Engineer: The target is a cupin domain protein from Egicoccus halophilus, possibly just one domain of it. The site spans a set of strands and neighboring loops, and our starting design is a 64-residue minibinder.

Target: MPFRGSDRDGTRQSGAHMNEQASSNPNVDERTPTPPVDLQEVGTQLMEEARGHDSGRAALTLTPTGGGPLKQTLLALCAGQGLAEHPSPGPATIQVLTGVGTLTSGGDELRLTPGSWAPVPLDRHAVSAEEDLLALLTVVPGTR

Starting binder: MKIYIMEIISKDKEMLLGMIKSDGFEAYIEDGKVIAIFTDKEDAENTAALARYLSDVDITIRVR

Predicted structure:
Amino acid sequence: MPFRGSDRDGTRQSGAHMNEQASSNPNVDERTPTPPVDLQEVGTQLMEEARGHDSGRAALTLTPTGGGPLKQTLLALCAGQGLAEHPSPGPATIQVLTGVGTLTSGGDELRLTPGSWAPVPLDRHAVSAEEDLLALLTVVPGTR
Amino acid sequence: MKIYIMEIISKDKEMLLGMIKSDGFEAYIEDGKVIAIFTDKEDAENTAALARYLSDVDITIRVR
């Protein structure tokens, strides 16, 4: 039996009555486990969305609403796009799923390739895509 | 009950809309702006922080 509401193969695993949860990213429910997400499938779709956007960028939040301050967001950047130089919004990491990019902070450049994981500097930094870049951004926004 | 209404002006409307809706919040485009609605102040603030990180934005939050 395939996953309920599965998006594998781009199937219209329709929102049948048994899948009447509000969205594809369901809210946290301590009694009901959150279904797993196939990052390869959703990432491929997200990259296609990015290619259709004027900006060449797309993002999808994976973490459930109400699950606390931790956010994990898939980020799709077409080659030549990026995140402009900006301070981190809080403690954060970046993990590359596909493609190639560069994390720049100060005078240093760190190459990001598939499987790379790096802390995001708290200081101003930028990310650029050399190839179409799919990355998982993990962040706790805000500071006290 | 307070409702927080966020208006975002950005060239990345499509990316920001996708991010916010996938996070489970009500959001839509109105008059060229991204509109998002929250019932929790921290959700609004955290969403704004992430939006500012991802894009060059002008954000206004109103409370009702």

How do they fit together?

Analyst: Every structure here is a model, and every binding outcome is a prediction from those models, not a measurement. The binder's first helix lies along target Arg57 to Thr61, flanked by salt bridges from binder Asp12 to target Arg57 and binder Asp23 to target Lys71. Its second helix places Tyr53 among target Leu83, Pro89, His125 and Leu137.

Engineer: What happens with the binder mutations M15K and D23S?

Analyst: They bring a large predicted loss. In the first helix, Met15 originally rests on target Arg57, Ala58 and Ala59, while Asp23 pairs with target Lys71. The candidate cannot be placed reliably, but putting a positive charge near an arginine and removing a salt bridge could both hurt.

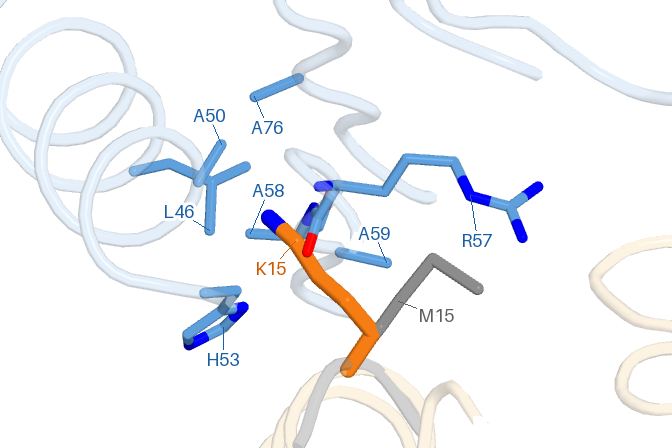
M15K near target Arg57, Ala58 and Ala59, with the old side chain gray, the new one orange and target residues blue. Here and below, any dashes link polar atoms that lie close in one sampled model; the text follows the consensus of the predictions, so the two can differ.

Engineer: And M19L with D23T, again on the starting design?

Analyst: That pair is predicted to be strongly deleterious. Binder Met19 makes backbone hydrogen bonds with target Ala59 and Thr61, which leucine only grazes. Threonine keeps Asp23's backbone bond to target Thr65 but has no charge for the salt bridge. Both changes may loosen the first helix's hold.

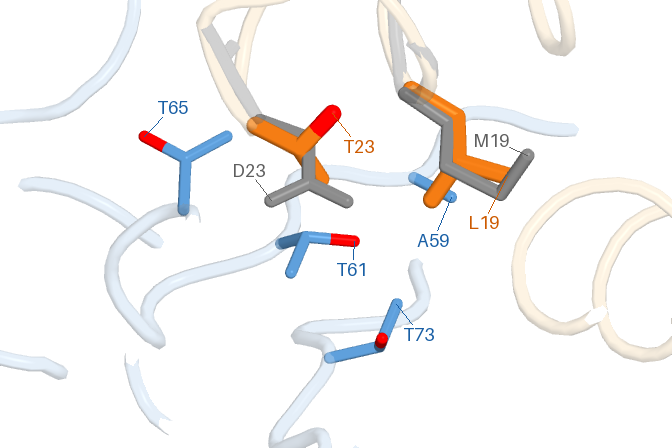
D23T and M19L beside target Ala59, Thr61 and Thr65.

Engineer: How about E14Y, L50K and Y53W?

Analyst: A predicted loss. In the second helix, tryptophan retains the hydrogen bond to target His125 but leaves target Leu83, and Lys50 puts a charge where leucine brushed target Leu137 and Val139. Binder Tyr14 still meets target His53, while Asp23 loses its salt bridge.

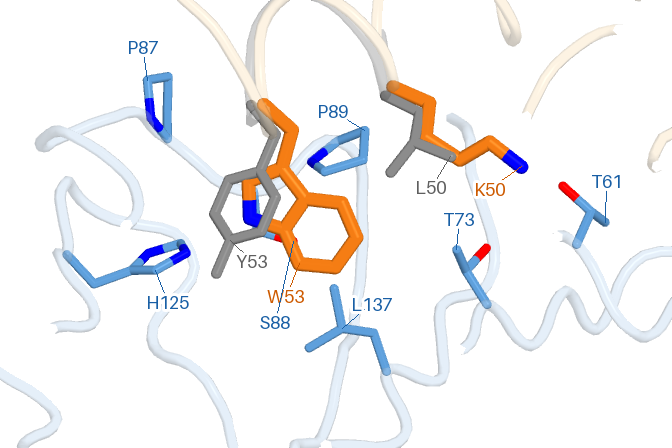
Y53W and L50K with target Thr73, Pro89, His125 and Leu137.

Engineer: What do M19Q and G24A do?

Analyst: They are predicted to be beneficial, and both carry forward in the best design so far. Binder Gln19 keeps the backbone bond to target Thr61, though not to Ala59, and loop residue Ala24 only skims target Thr65, as glycine did. The binder shifts, giving its Ser22 a backbone bond to that threonine while shedding some packing. These contacts don't clearly explain the gain.

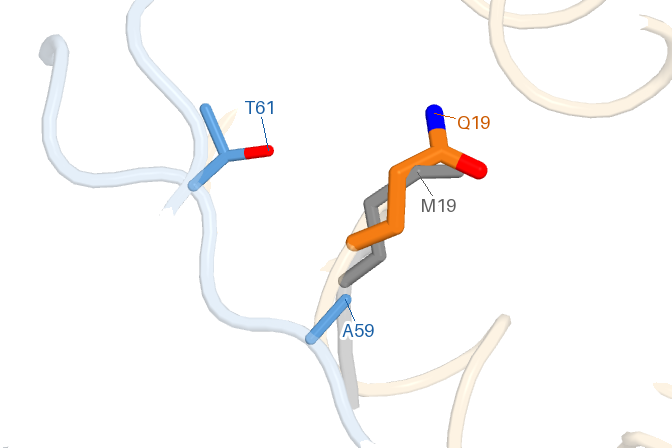
M19Q beside target Ala59 and Thr61.

Engineer: On that background, what about E14H, L50F and L54Q?

Analyst: The predicted loss is large. Binder His14 stays against target His53, and Phe50 adds packing with target Lys71 and Val139. However, Gln54, in the second helix, gives up leucine's backbone bond to target Arg57 and its close fit against target Leu83. A polar amide may suit that greasy patch poorly.

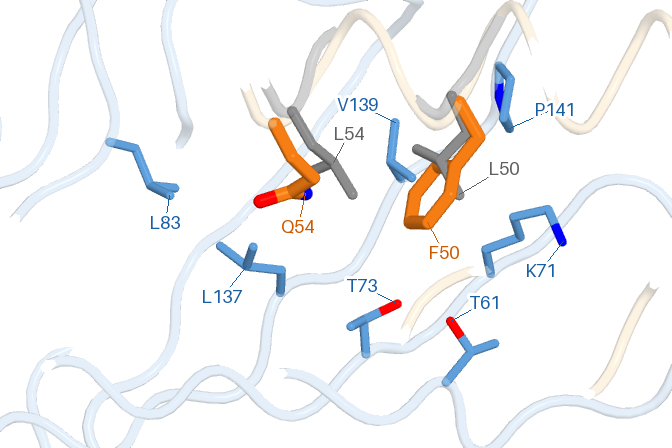
L50F and L54Q among target Lys71, Leu83, Leu137 and Val139.

Engineer: Suppose the candidate has G18A, D23K and L54I.

Analyst: That is predicted to be severely deleterious, with no dependable binding arrangement. Binder Gly18 normally bonds backbone to backbone with target Thr61, so a methyl might crowd it. Lys23 would face target Lys71 with a like charge, and Ile54 branches closer to the helix backbone than leucine. Any of these could contribute.

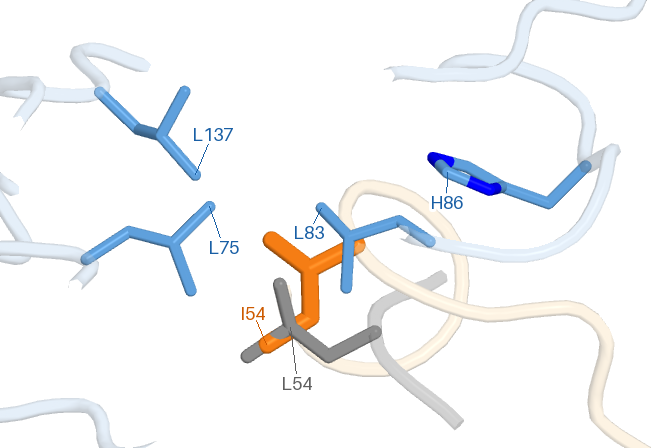
L54I near target Leu75, Leu83, His86 and Leu137.

Engineer: What about K21Y, L54Q and S55R?

Analyst: Another large predicted loss, and the binder's placement is uncertain. Its Lys21 and Ser55 have only glancing contacts beforehand, with target Leu60 and Arg57 respectively. The new loop arginine might repel that target arginine, while glutamine again removes a hydrophobic side chain.

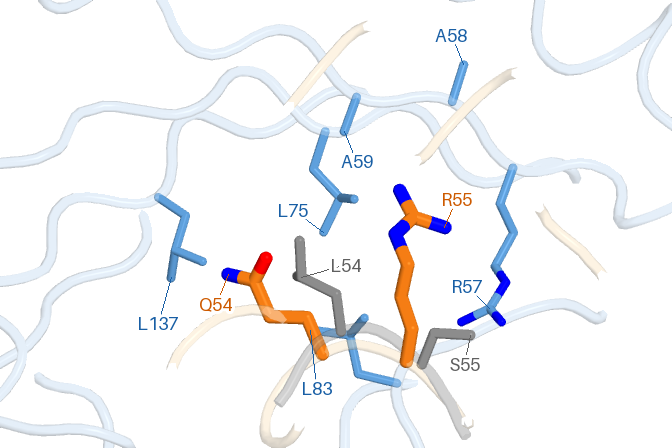
L54Q and S55R near target Arg57, Leu75 and Leu83.

Engineer: And D12L, E45R and Y53W?

Analyst: Together they are predicted to be highly deleterious. No trustworthy complex emerges, but leucine cannot reproduce binder Asp12's salt bridge to target Arg57, and tryptophan may strain Tyr53's niche. Binder Glu45, in the second helix, has no steady contact to lose.

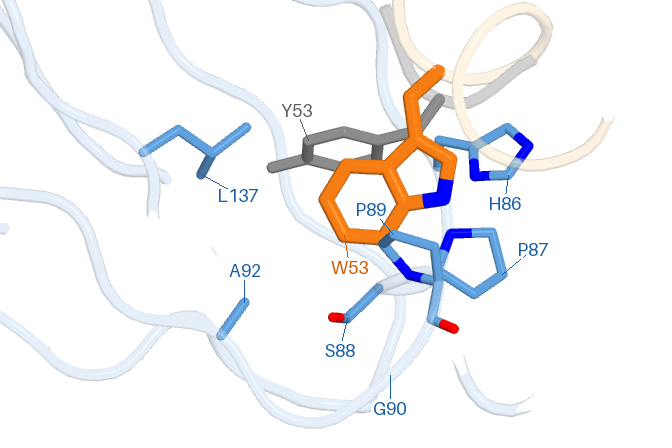
Y53W among target His86, Ser88, Pro89 and Leu137.

Engineer: How do K21R, A49I and Y53H fare?

Analyst: They give a predicted loss. Binder Arg21 makes no lasting contact, while Ile49 gains packing against target Pro89 and Pro141. Binder His53 still hydrogen-bonds to target His125 but no longer reaches target Leu83 or Leu137, and binder Leu54 loses its backbone bond. The smaller ring may leave too much hydrophobic surface uncovered.

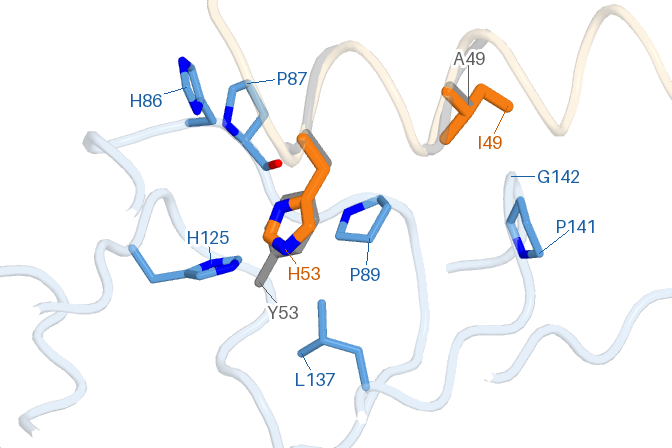
Y53H and A49I with target Pro89, His125, Leu137 and Pro141.

Engineer: What comes of I9T, S22T and S55A?

Analyst: A predicted gain, so all three join the best design so far. In a shifted pose, binder Thr22 keeps serine's hydrogen bonding to target Thr61 and some to Thr65, loses that to Thr63, and now packs against Thr61. Threonine's extra methyl plausibly adds contact while preserving the hydroxyl. The credit can't be separated, although binder position 9, in the first strand, stays off the interface and position 55 still only brushes target Arg57.

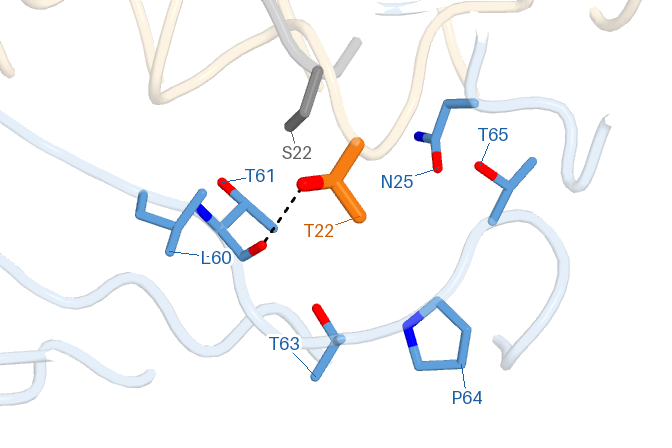
S22T beside target Leu60, Thr61, Thr63 and Thr65.

Engineer: From there, what about E14A, Q19E and Y53F?

Analyst: These are predicted to be strongly deleterious. The binder sits differently: its Ala14 lets go of target His53, and its Glu19 forms a salt bridge with target Arg31. Phenylalanine still lies against target His125 but lacks tyrosine's hydroxyl and loses the hydrogen bond, which may help orient the second helix.

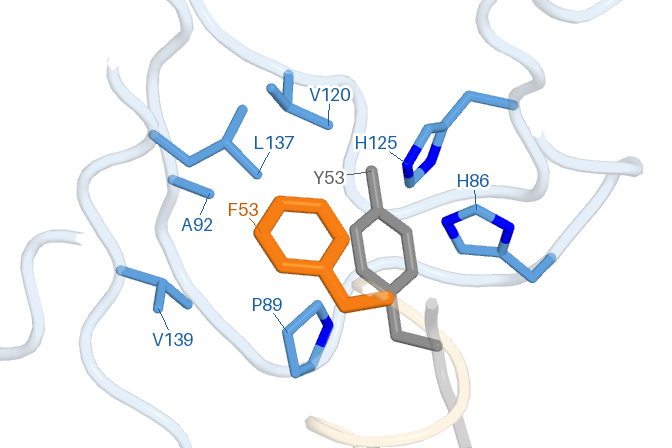
Y53F among target Pro89, His125, Leu137 and Val139.

Engineer: And D43M with A49E, both in the second helix?

Analyst: The prediction is a large loss. Binder Ala49 initially skims target Pro89 and Pro141, whereas glutamate hydrogen-bonds to target Thr61. Binder position 43 moves from near target Thr65 to target His53. This is a different binding arrangement, perhaps because a carboxylate fits poorly beside the prolines.

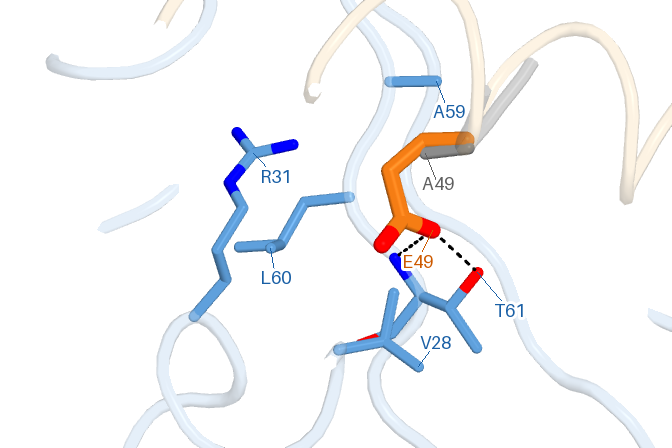
A49E with target Arg31, Ala59 and Thr61.

Engineer: What do N46D and V63E change?

Analyst: They are predicted to be neutral and aren't kept. Binder Asp46, in the second helix, holds asparagine's contact with target Pro141 and adds a hydrogen bond to target Thr143 and a salt bridge to target Arg144. Binder position 63, in the last strand, stays out of contact. The new polar bonds may merely repay the cost of displacing water.

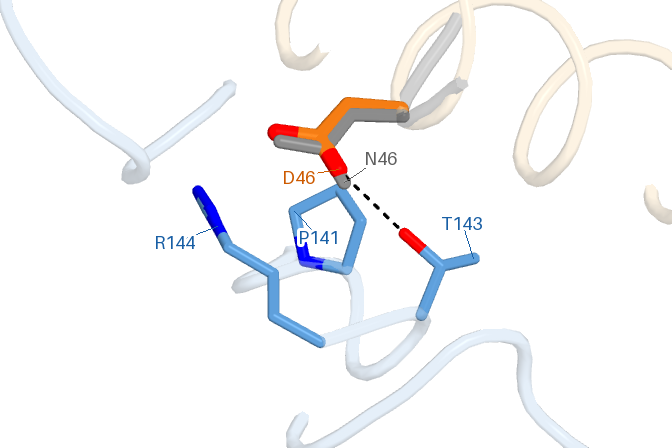
N46D beside target Pro141, Thr143 and Arg144.

Engineer: How about L17I, A27N and A49Y?

Analyst: That candidate shows a predicted loss. Binder positions 17 and 27, in the first helix and second strand, trade one faint contact for another. Tyr49 reaches target Gly142, but the binder shifts, and its Thr22 and Asp23 lose their backbone bonds to target Thr65. The bulky ring may be pushing it out of position.

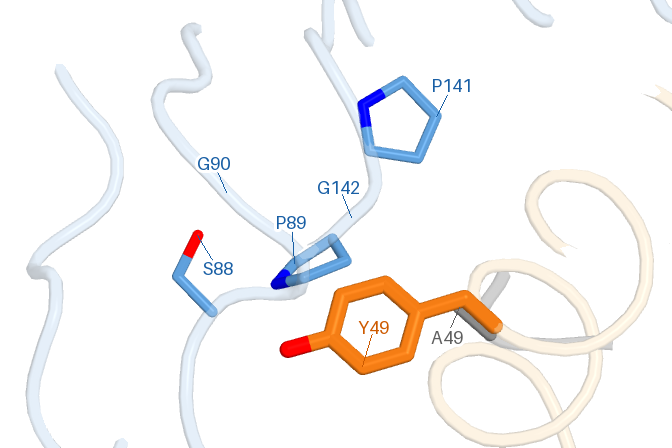
A49Y near target Pro89, Pro141 and Gly142.

Engineer: And A24G, E26Y and A55S?

Analyst: They are predicted to be markedly deleterious, which the contacts hardly explain. The two loop reversions keep their light contacts with target Thr65 and Arg57, and binder strand position 26 loses a faint one with target Ser23. As the pose shifts, binder Tyr53 leaves target His86. The alanines might support the binder's shape, but their effect isn't isolated.

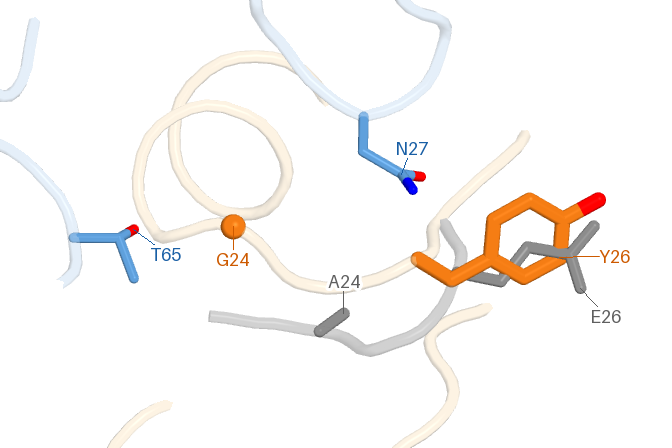
E26Y and A24G with target Asn27 and Thr65.

Engineer: What about E14K, L17D and I29F?

Analyst: A large loss is predicted. Binder Lys14 still meets target His53, Asp17 loses leucine's marginal contact with target Gln21, and strand position 29 remains uninvolved. Elsewhere, binder Gln19 and Leu54 lose their backbone bonds to target Thr61 and Arg57, so the altered charges may act by repositioning the helices.

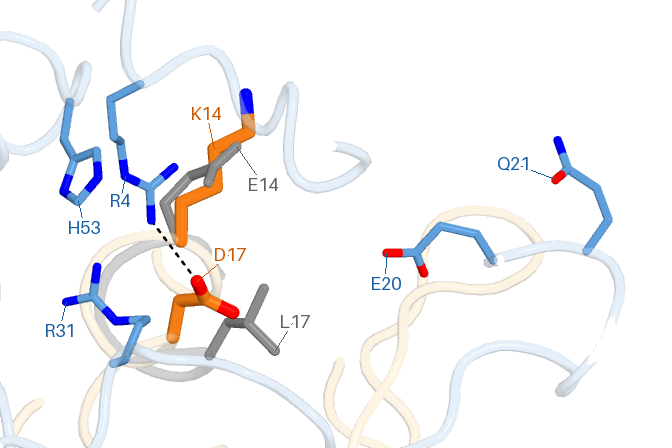
E14K and L17D with target Glu20, Gln21 and His53.

Engineer: And M15D with L54N?

Analyst: That pair is predicted to be severely deleterious, leaving no reliable placement. Binder Met15 covers target Arg57 to Ala59, and binder Leu54 makes a backbone bond to that arginine. Short polar side chains probably cannot replace the nonpolar bulk there.

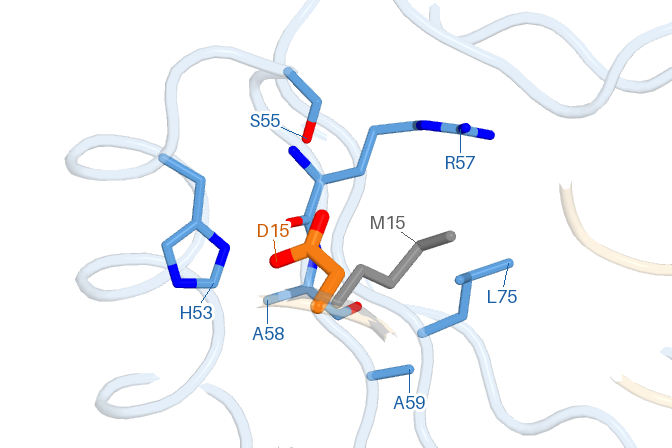
M15D near target Arg57, Ala58, Ala59 and Leu75.

Engineer: Which design comes out best overall?

Analyst: The one carrying I9T, M19Q, S22T, G24A and S55A. It is a predicted gain over the start, with a confidently modeled interface.

Final binder: MKIYIMEITSKDKEMLLGQIKTDAFEAYIEDGKVIAIFTDKEDAENTAALARYLADVDITIRVR

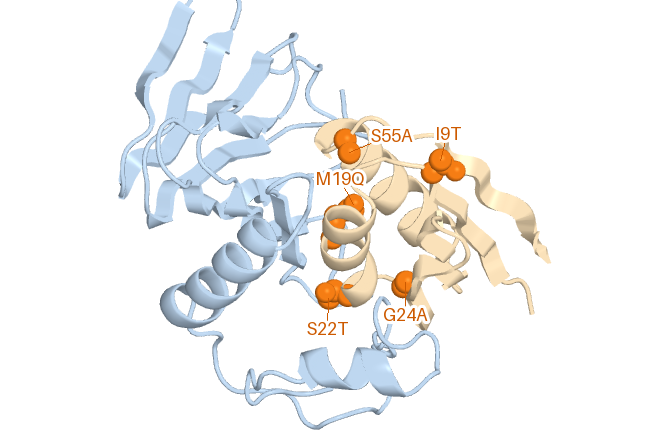
The final complex, with the target pale blue, the binder pale orange and side chains that differ from the start as orange spheres.

Engineer: So what does this target want from a binder?

Analyst: The mutations all come in groups, so individual preferences are inferences. The predictions favor acidic binder residues at 12 and 23, facing target Arg57 and Lys71. Between them, they favor binder Glu14 against target His53, nonpolar Met15 over the target strand, and neutral, polar Gln19 and Thr22 beside target Thr61.

On the binder's second helix, they favor Tyr53, whose ring covers target Leu83, Pro89 and Leu137 while it hydrogen-bonds to target His125, along with leucine at 54 and a small alanine at 49. They disfavor removing the acids, adding positive charge near the target's two basic residues, making binder positions 15 or 54 polar, and enlarging position 49. Extra contacts seem to offer little when they displace the backbone hydrogen bonds to target Arg57, Thr61 and Thr65.